The target is the molybdopterin synthase sulfur carrier subunit from a Pseudomonadota bacterium.

Target sequence: MMGKVNVRFFANLKDLAGTDSLDFEIKDNMTVKEFVSKLLNELPALKAMMEQRRVFISINQEMAQNDDIIKDGDEIGLLPPFSGG

Starting nanobody, numbered sequentially along the chain: DVQLVESGGGSVQAGGSLRLSCAASGRKPGITIMAWFRQAPGKEREFVVAINTKGGVTSYADSVKGRFTISVDNAKDTVYLQMNSLKPEDTAVYYCAAGRVLATATRRYDYWGLGTQVTVSS

Folding the sequences together gives this model.
Amino acid sequence: MMGKVNVRFFANLKDLAGTDSLDFEIKDNMTVKEFVSKLLNELPALKAMMEQRRVFISINQEMAQNDDIIKDGDEIGLLPPFSGG
Amino acid sequence: DVQLVESGGGSVQAGGSLRLSCAASGRKPGITIMAWFRQAPGKEREFVVAINTKGGVTSYADSVKGRFTISVDNAKDTVYLQMNSLKPEDTAVYYCAAGRVLATATRRYDYWGLGTQVTVSS
Repeated sequence: MMGKVNVRFFANLKDLAGTDSLDFEIKDNMTVKEFVSKLLNELPALKAMMEQRRVFISINQEMAQNDDIIKDGDEIGLLPPFSGG
Repeated sequence: DVQLVESGGGSVQAGGSLRLSCAASGRKPGITIMAWFRQAPGKEREFVVAINTKGGVTSYADSVKGRFTISVDNAKDTVYLQMNSLKPEDTAVYYCAAGRVLATATRRYDYWGLGTQVTVSS
């Protein structure tokens, strides 16, 4: 079964994606780790920041871990790390 | 409606260079991504490079990094692809595409040119 999530890009990640949001197809029981892998294959400009662990993932505005499950209708946020002043 | 016209294709020996152009007309607000794809005989259309014309972010396929350079002249609404150190495996029809997402998938691009042939012989 196929589902869909809305992916939101914050701050400078918007320029890397070309947009502030997009709908992204997911499979049942997709983990955050699997989601990130698929996203980077499709949106490769994000790879450098993701590989440097400079992007946090949220599910419905709550911080997520790699093994968390993404569900149909979720809002997935990609946020850069906060740079303290 | 958006029209994309490629030019600059041709034949060249391996190690040579070519410069492709893609002249755009009628691009709507929000369609800021310009990309090049290529299709060799018997293969699927594959991603080469894209640029976000707003801000200049680029992404290159691994097979062309260091050899190909994309650039944009926003005054002419024209995108260029400088292809250096060409190899026989670069032989393909090269397509200009425009869309809203800086992506490798053809489905993310709304507009396509008719393509220009590049042939690299040994």

All structures and effects of sequence changes described here are computed, not measured.

## Candidate 1

Assume p.Val101Leu and p.Arg107Gly are introduced into the nanobody's CDR3. Is binding predicted to drop?

Result: Yes, sharply, and no reliable pose emerges. In the parent sequence, Val101 rests against target Thr19, Leu22 and Leu43, while Arg107 forms a salt bridge with target Glu42. Glycine cannot supply that charge, and leucine may fit less well. The starting sequence remains the parent.

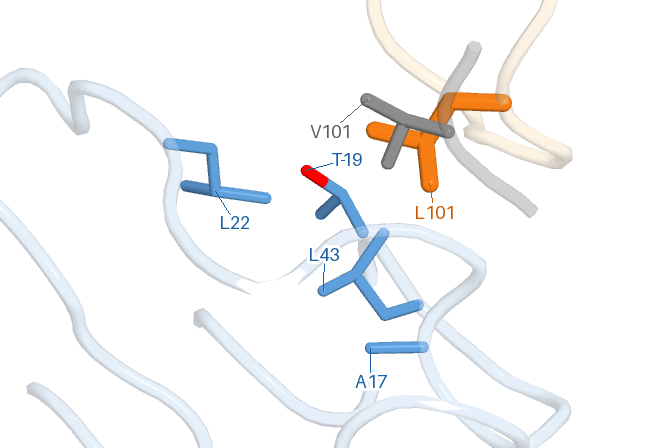
p.Val101Leu near target Thr19, Leu22 and Leu43, with the old side chain gray, the new one orange and target residues blue. Only one of the repeated predictions is pictured each time, with dashes for its possible hydrogen bonds; the text follows the consensus of the predictions, so the two can differ.

## Candidate 2

Is predicted binding preserved with p.Ala103His and p.Thr104Arg in CDR3?

Result: No, it is greatly reduced, and the pose is uncertain. Binder Ala103 only grazes the target, but Thr104 hydrogen-bonds to the backbone of target Asn41 and Glu42 and lies against Pro44. Larger side chains may crowd this close approach. Neither is kept.

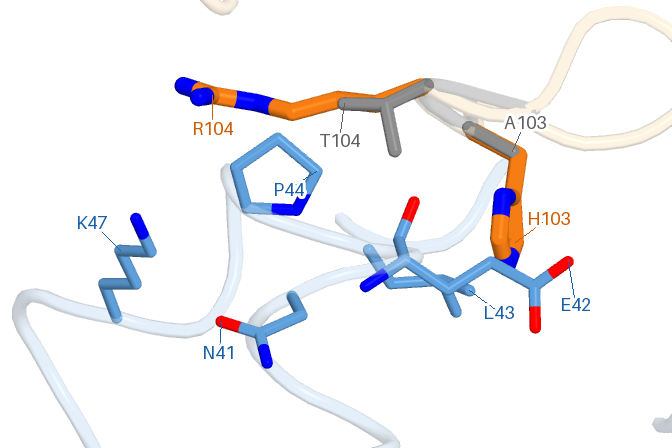
p.Ala103His and p.Thr104Arg, overlaid on the parent's pose, near target Asn41, Glu42 and Pro44.

## Candidate 3

How do p.Ser59Asn in CDR2 and p.Leu102Phe in CDR3 change predicted binding?

Result: They erode it severely, leaving no dependable pose. Binder Leu102 makes a main-chain hydrogen bond with target Ala17 and touches Ala45, which binder Ser59 also skims. A rigid ring may be hard to accommodate here, though asparagine could contribute. Both are discarded.

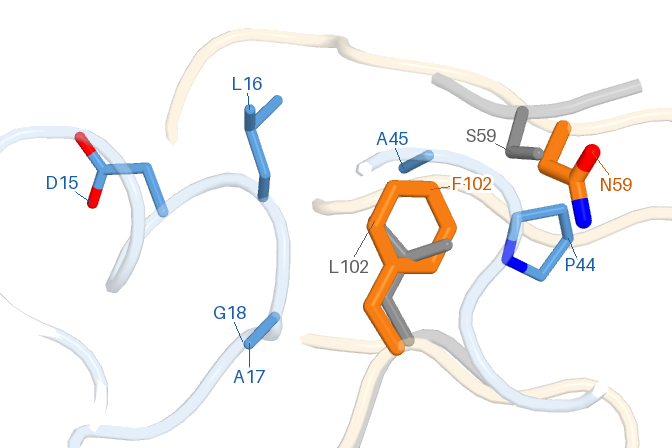
p.Leu102Phe and p.Ser59Asn near target Ala17, Pro44 and Ala45.

## Candidate 4

Suppose CDR3 carries p.Arg100Ser and p.Leu102Ile. Is binding predicted to drop?

Result: Yes. Binder position 100 stays peripheral. Ile102 retains the bond to target Ala17 but trades Ala45 for Pro44, which binder Phe47 and Ser59 now also meet. Binder Val101 loses target Leu43, suggesting a shift that weakens hydrophobic packing. The parent stands.

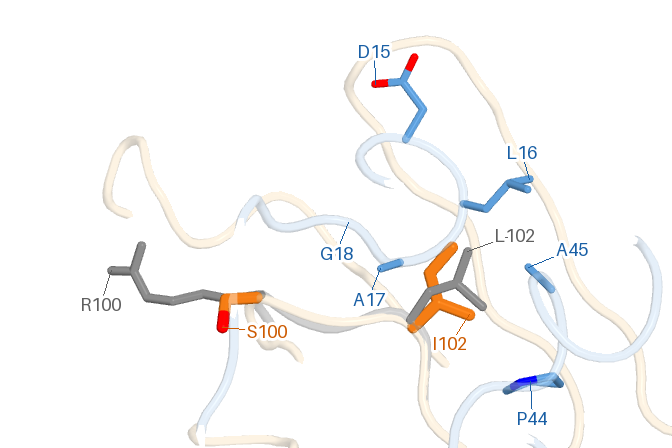
p.Leu102Ile and p.Arg100Ser near target Ala17, Pro44 and Ala45.

## Candidate 5

Does predicted binding hold up with p.Thr104Ser and p.Ala105Lys in CDR3?

Result: It is preserved and improved. Ser104 keeps threonine's contacts and adds a hydrogen bond to the backbone of target Glu42. Lys105 lies against that glutamate, where alanine had no lasting contact, and binder Leu102 gains target Leu16. A smaller hydroxyl side chain and a positive charge plausibly suit this site. The pair enters the parent sequence.

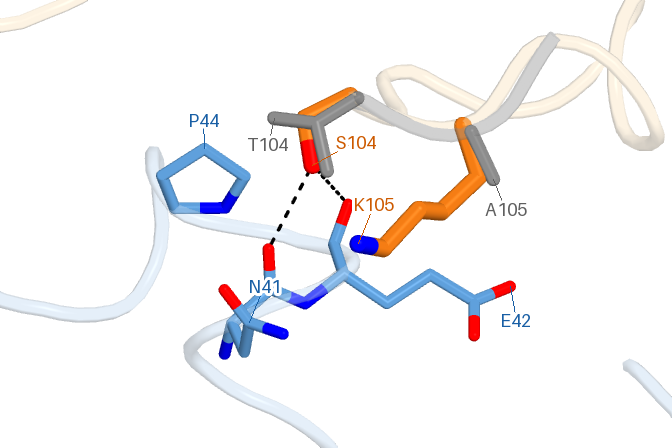
p.Thr104Ser and p.Ala105Lys beside target Asn41, Glu42 and Pro44.

## Candidate 6

What do p.Val57Leu in CDR2 and p.Arg108Tyr in CDR3 do to predicted binding?

Result: They weaken it greatly. Leu57 keeps valine's contact with target Leu16 but loses Asp15. Tyr108 exchanges a salt bridge with target Glu42 for a hydrogen bond and gives up the bond to Asp23's backbone. Binder Val101 and Leu102 also lose target Leu43 and Leu16, respectively, which suggests poorer seating despite new contacts with target Thr19 and Pro44. The pair is set aside.

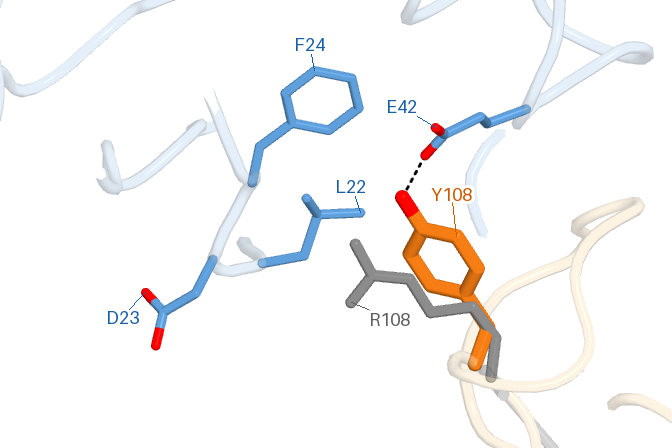
p.Arg108Tyr near target Leu22, Asp23 and Glu42.

## Candidate 7

Assume p.Arg100Lys and p.Ala103Arg are introduced into CDR3. Is binding predicted to drop?

Result: Yes, steeply, with no trustworthy pose. Both original residues only brush the target, so their contacts do not explain this. Binder position 103 may lack room for a large side chain, which would also fit candidate 2. The parent is unchanged.

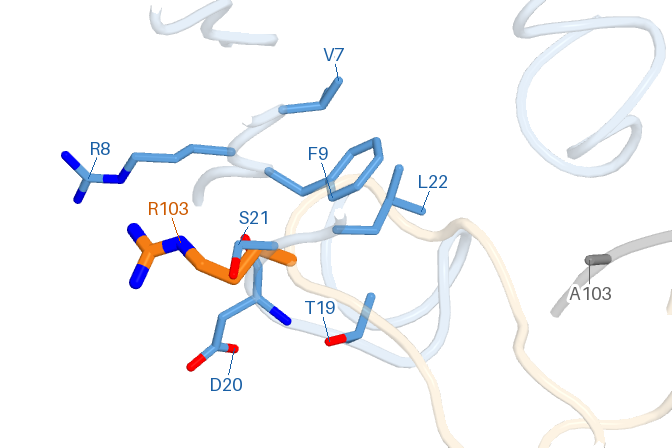
p.Ala103Arg, overlaid on the parent's pose, near target Phe9, Thr19 and Leu22.

## Candidate 8

Is predicted binding preserved with p.Val57Ile in CDR2 and p.Lys105Pro in CDR3?

Result: No, it falls heavily, and the complex cannot be placed with confidence. Isoleucine adds bulk where binder Val57 meets target Asp15 and Leu16. Proline removes the lysine lying against target Glu42 and may distort the loop. Neither carries forward.

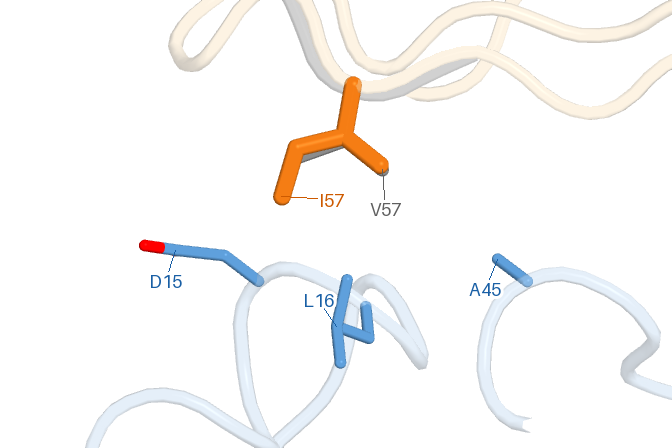
p.Val57Ile, overlaid on the parent's pose, near target Asp15 and Leu16.

## Candidate 9

How do p.Ser104Trp and p.Lys105Asn in CDR3 affect predicted binding?

Result: They erode it badly, and the pose becomes unreliable. Tryptophan lacks the small hydroxyl with which binder Ser104 reaches the backbone of target Asn41 and Glu42, and asparagine removes a positive charge beside Glu42. Either could be responsible, and both are dropped.

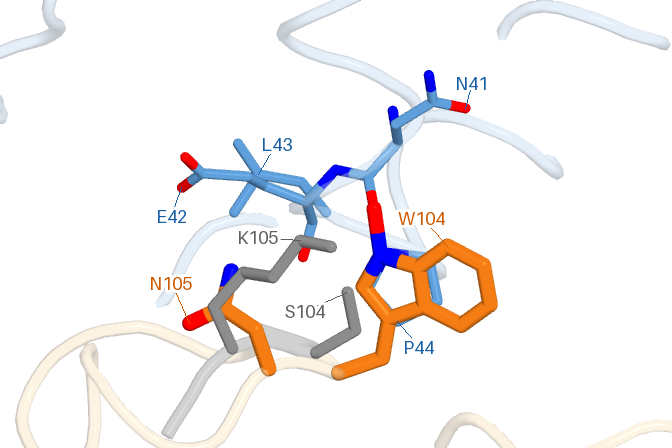
p.Ser104Trp and p.Lys105Asn near target Asn41, Glu42 and Pro44.

## Candidate 10

Suppose the binder receives p.Ile33Val in CDR1 and p.Val57Ser in CDR2. Is binding predicted to drop?

Result: No, it is predicted to rise. Binder position 33 only skims target Gly18 either way. Ser57 retains valine's packing on target Asp15 and Leu16 and adds hydrogen bonds to Asp15, as do binder Asn52 and Gly55. A small polar residue probably suits this carboxylate better, although the replacements are not tested separately. Both join the parent sequence.

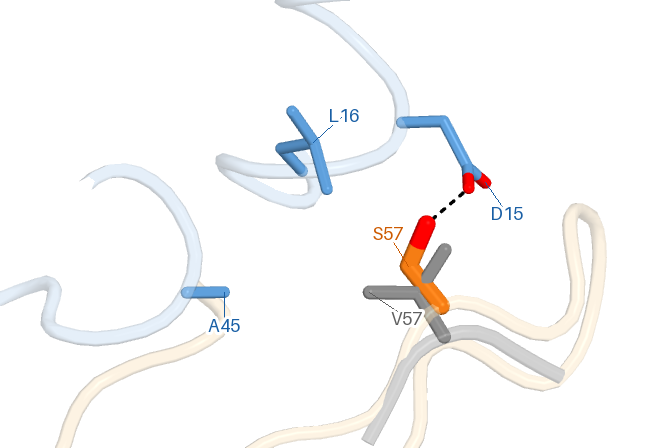
p.Val57Ser beside target Asp15 and Leu16.

## Candidate 11

Is predicted binding maintained with p.Leu102Tyr and p.Arg107His in CDR3?

Result: No, it is much reduced, with no credible pose. Binder Leu102 nestles among target Leu16, Ala17 and Ala45, where a ring may not fit, as in candidate 3. Histidine, shorter and mostly neutral, is a poor substitute for Arg107 opposite target Glu42. The parent stays.

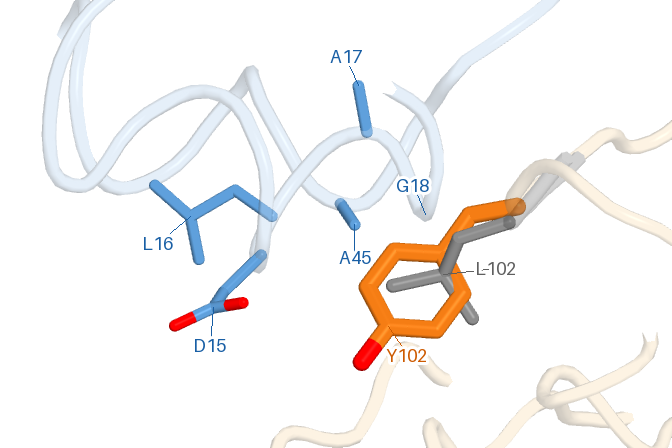
p.Leu102Tyr near target Leu16, Ala17 and Ala45.

## Candidate 12

How do p.Thr106Glu and p.Arg108Tyr in CDR3 change predicted binding?

Result: They boost it. Binder position 106 has no persistent target contact before or after. Tyr108 gives up arginine's salt bridge to target Glu42 and its bond to Asp23, but hydrogen-bonds to Glu42 and packs against both it and Leu22. Tyrosine seems suited to these mixed polar and hydrophobic surroundings. Its presence in candidate 6 suggests that Leu57 caused that decline, though the parent differs and Glu106 may help here. This becomes the parent sequence.

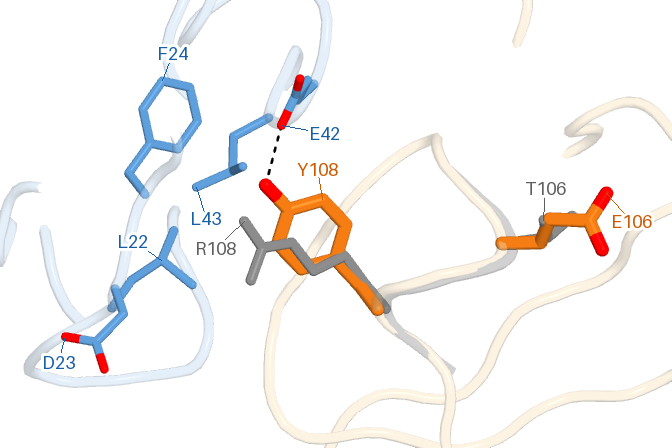
p.Arg108Tyr and p.Thr106Glu near target Leu22, Asp23 and Glu42.

## Candidate 13

Assume CDR3 takes p.Val101Leu and p.Ser104Leu. Is binding predicted to drop?

Result: Yes, by a wide margin, and the pose is unresolved. Leucine at binder position 104 cannot make serine's side-chain hydrogen bonds. Leu101 appears in a steep decline again, as in candidate 1, hinting that target Leu22 and Leu43 favor the more compact valine. Neither is retained.

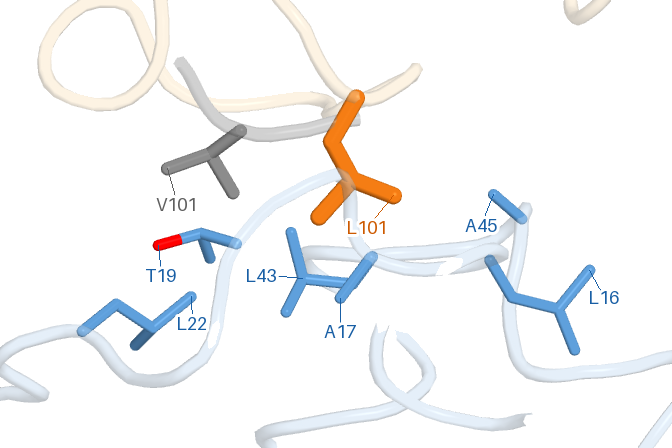
p.Val101Leu near target Thr19, Leu22 and Leu43.

## Candidate 14

Is predicted binding preserved with p.Ser57Thr in CDR2 and p.Arg107Val in CDR3?

Result: No, it is sharply reduced, without a convincing pose. Threonine still offers target Asp15 a hydroxyl, though it adds a methyl group. Valine cannot form the salt bridge to target Glu42, making it the likelier cause. The parent is kept.

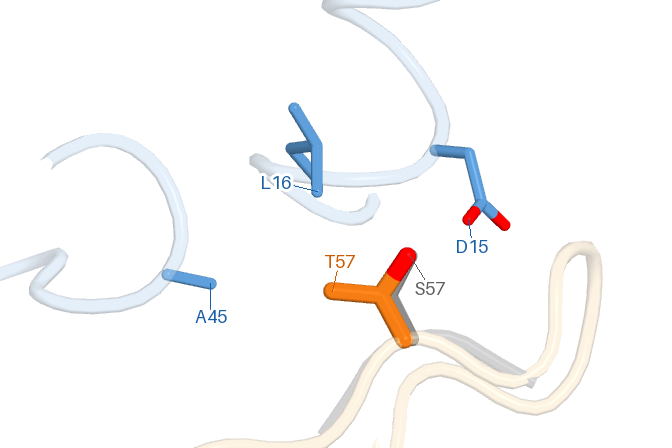
p.Ser57Thr, overlaid on the parent's pose, near target Asp15 and Leu16.

## Candidate 15

What effect do p.Ser57Tyr in CDR2 and p.Val101Trp in CDR3 have on predicted binding?

Result: They erode it severely, and no placement is reliable. Large rings replace compact binder residues, Ser57 against target Asp15 and Val101 against target Leu22 and Leu43. Crowding at either site is plausible. Both are discarded.

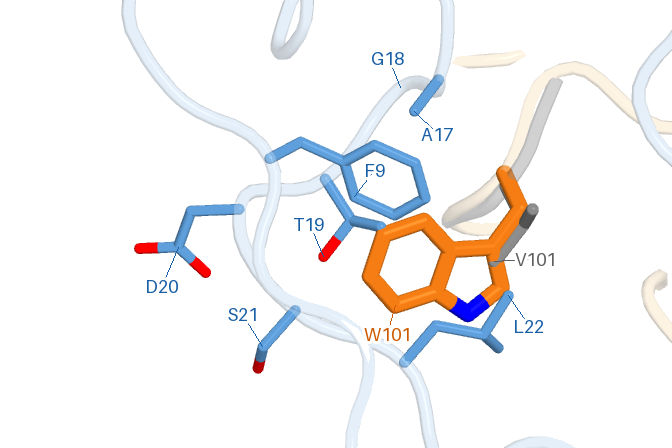
p.Val101Trp, overlaid on the parent's pose, near target Phe9, Thr19 and Leu22.

## Candidate 16

Suppose p.Ser59Arg enters CDR2 and p.Arg107Gln enters CDR3. Is binding predicted to drop?

Result: Yes, drastically, leaving the pose in doubt. Arginine brings length and charge to where binder Ser59 touches the small, nonpolar target Ala45. Glutamine can hydrogen-bond but cannot reproduce the salt bridge to target Glu42. The parent stands.

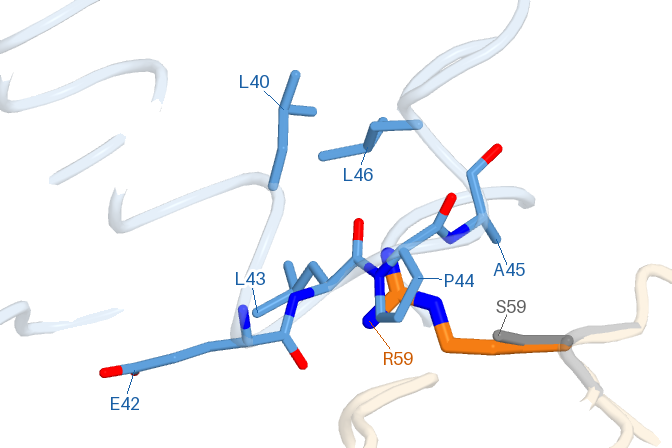
p.Ser59Arg, overlaid on the parent's pose, near target Pro44, Ala45 and Leu46.

## Candidate 17

Is predicted binding preserved with p.Thr58Trp in CDR2 and p.Arg100Leu in CDR3?

Result: No, it is reduced. Before and after, binder position 58 only grazes target Ala45, and position 100 only grazes target Ala17, Gly18 and Thr19. The contacts offer no explanation for the decline. Neither replacement is adopted.

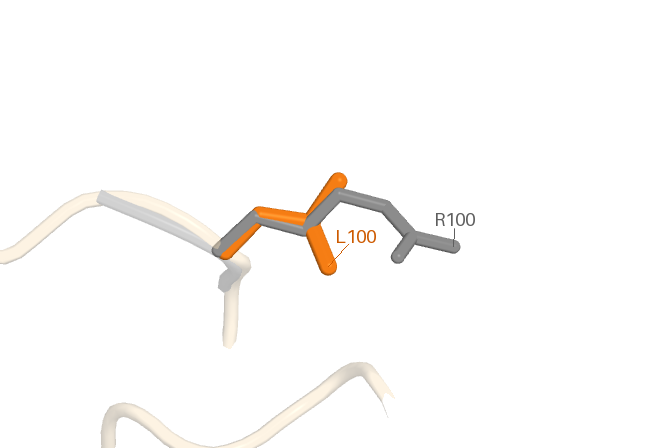
p.Arg100Leu, with no target residue close enough to be drawn.

## Candidate 18

How do p.Ser104Leu and p.Arg107Ser in CDR3 change predicted binding?

Result: They weaken it greatly. Leu104 keeps the main-chain bond with target Glu42 and the packing on Pro44, so leucine can fit, but serine's side-chain hydrogen bonds are gone. Ser107 has no lasting target contact. Binder Lys105 takes up a salt bridge with Glu42, apparently without compensating. The parent is unchanged.

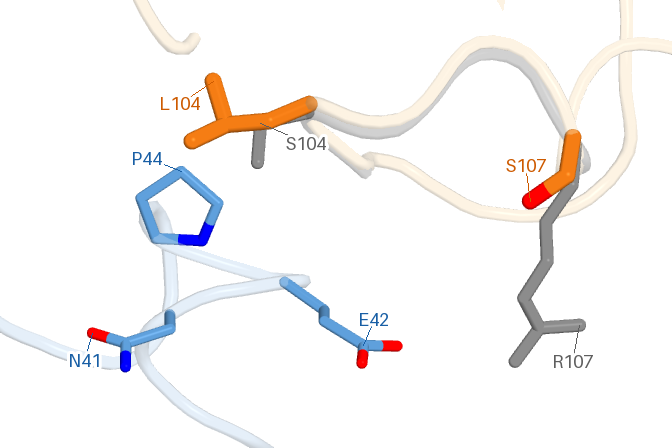
p.Ser104Leu and p.Arg107Ser near target Asn41, Glu42 and Pro44.

## What the predictions favor

The best design is candidate 12, carrying p.Ile33Val, p.Val57Ser, p.Thr104Ser, p.Ala105Lys, p.Thr106Glu and p.Arg108Tyr. It has a confidently modelled interface and is predicted to bind far better than the starting nanobody.

Final sequence: DVQLVESGGGSVQAGGSLRLSCAASGRKPGITVMAWFRQAPGKEREFVVAINTKGGSTSYADSVKGRFTISVDNAKDTVYLQMNSLKPEDTAVYYCAAGRVLASKERYYDYWGLGTQVTVSS

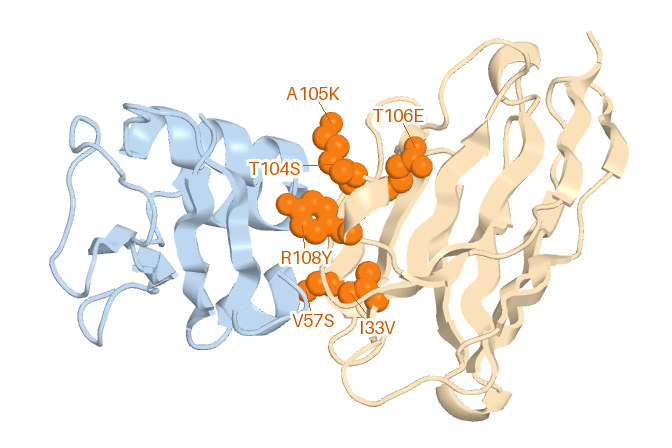
The final complex, with the target pale blue, the binder pale orange and side chains that differ from the start as orange spheres.

Because replacements come in pairs, preferences at single positions are inferences. Around target Asn41 and Glu42, the predictions favor a small hydroxyl at binder position 104, lysine at 105 and arginine at 107 for the salt bridge. Tyrosine at 108 can span target Glu42 and Leu22.

The target's hydrophobic patches appear to suit modest aliphatic side chains: binder Val101 against Leu22 and Leu43, and binder Leu102 against Leu16, Ala17 and Ala45. At target Asp15, the predictions favor hydrogen-bond donors, supplied by binder Asn52, Ser57 and the backbone of Gly55. Binder Ser59 offers a small contact with target Ala45.

The predictions argue against enlarging binder positions 57, 59, 101 or 103, placing a ring at 102, losing the hydroxyl at 104 or removing Arg107. Even the peripheral Arg100 seems best left alone, since every candidate that replaces it is predicted to bind less well.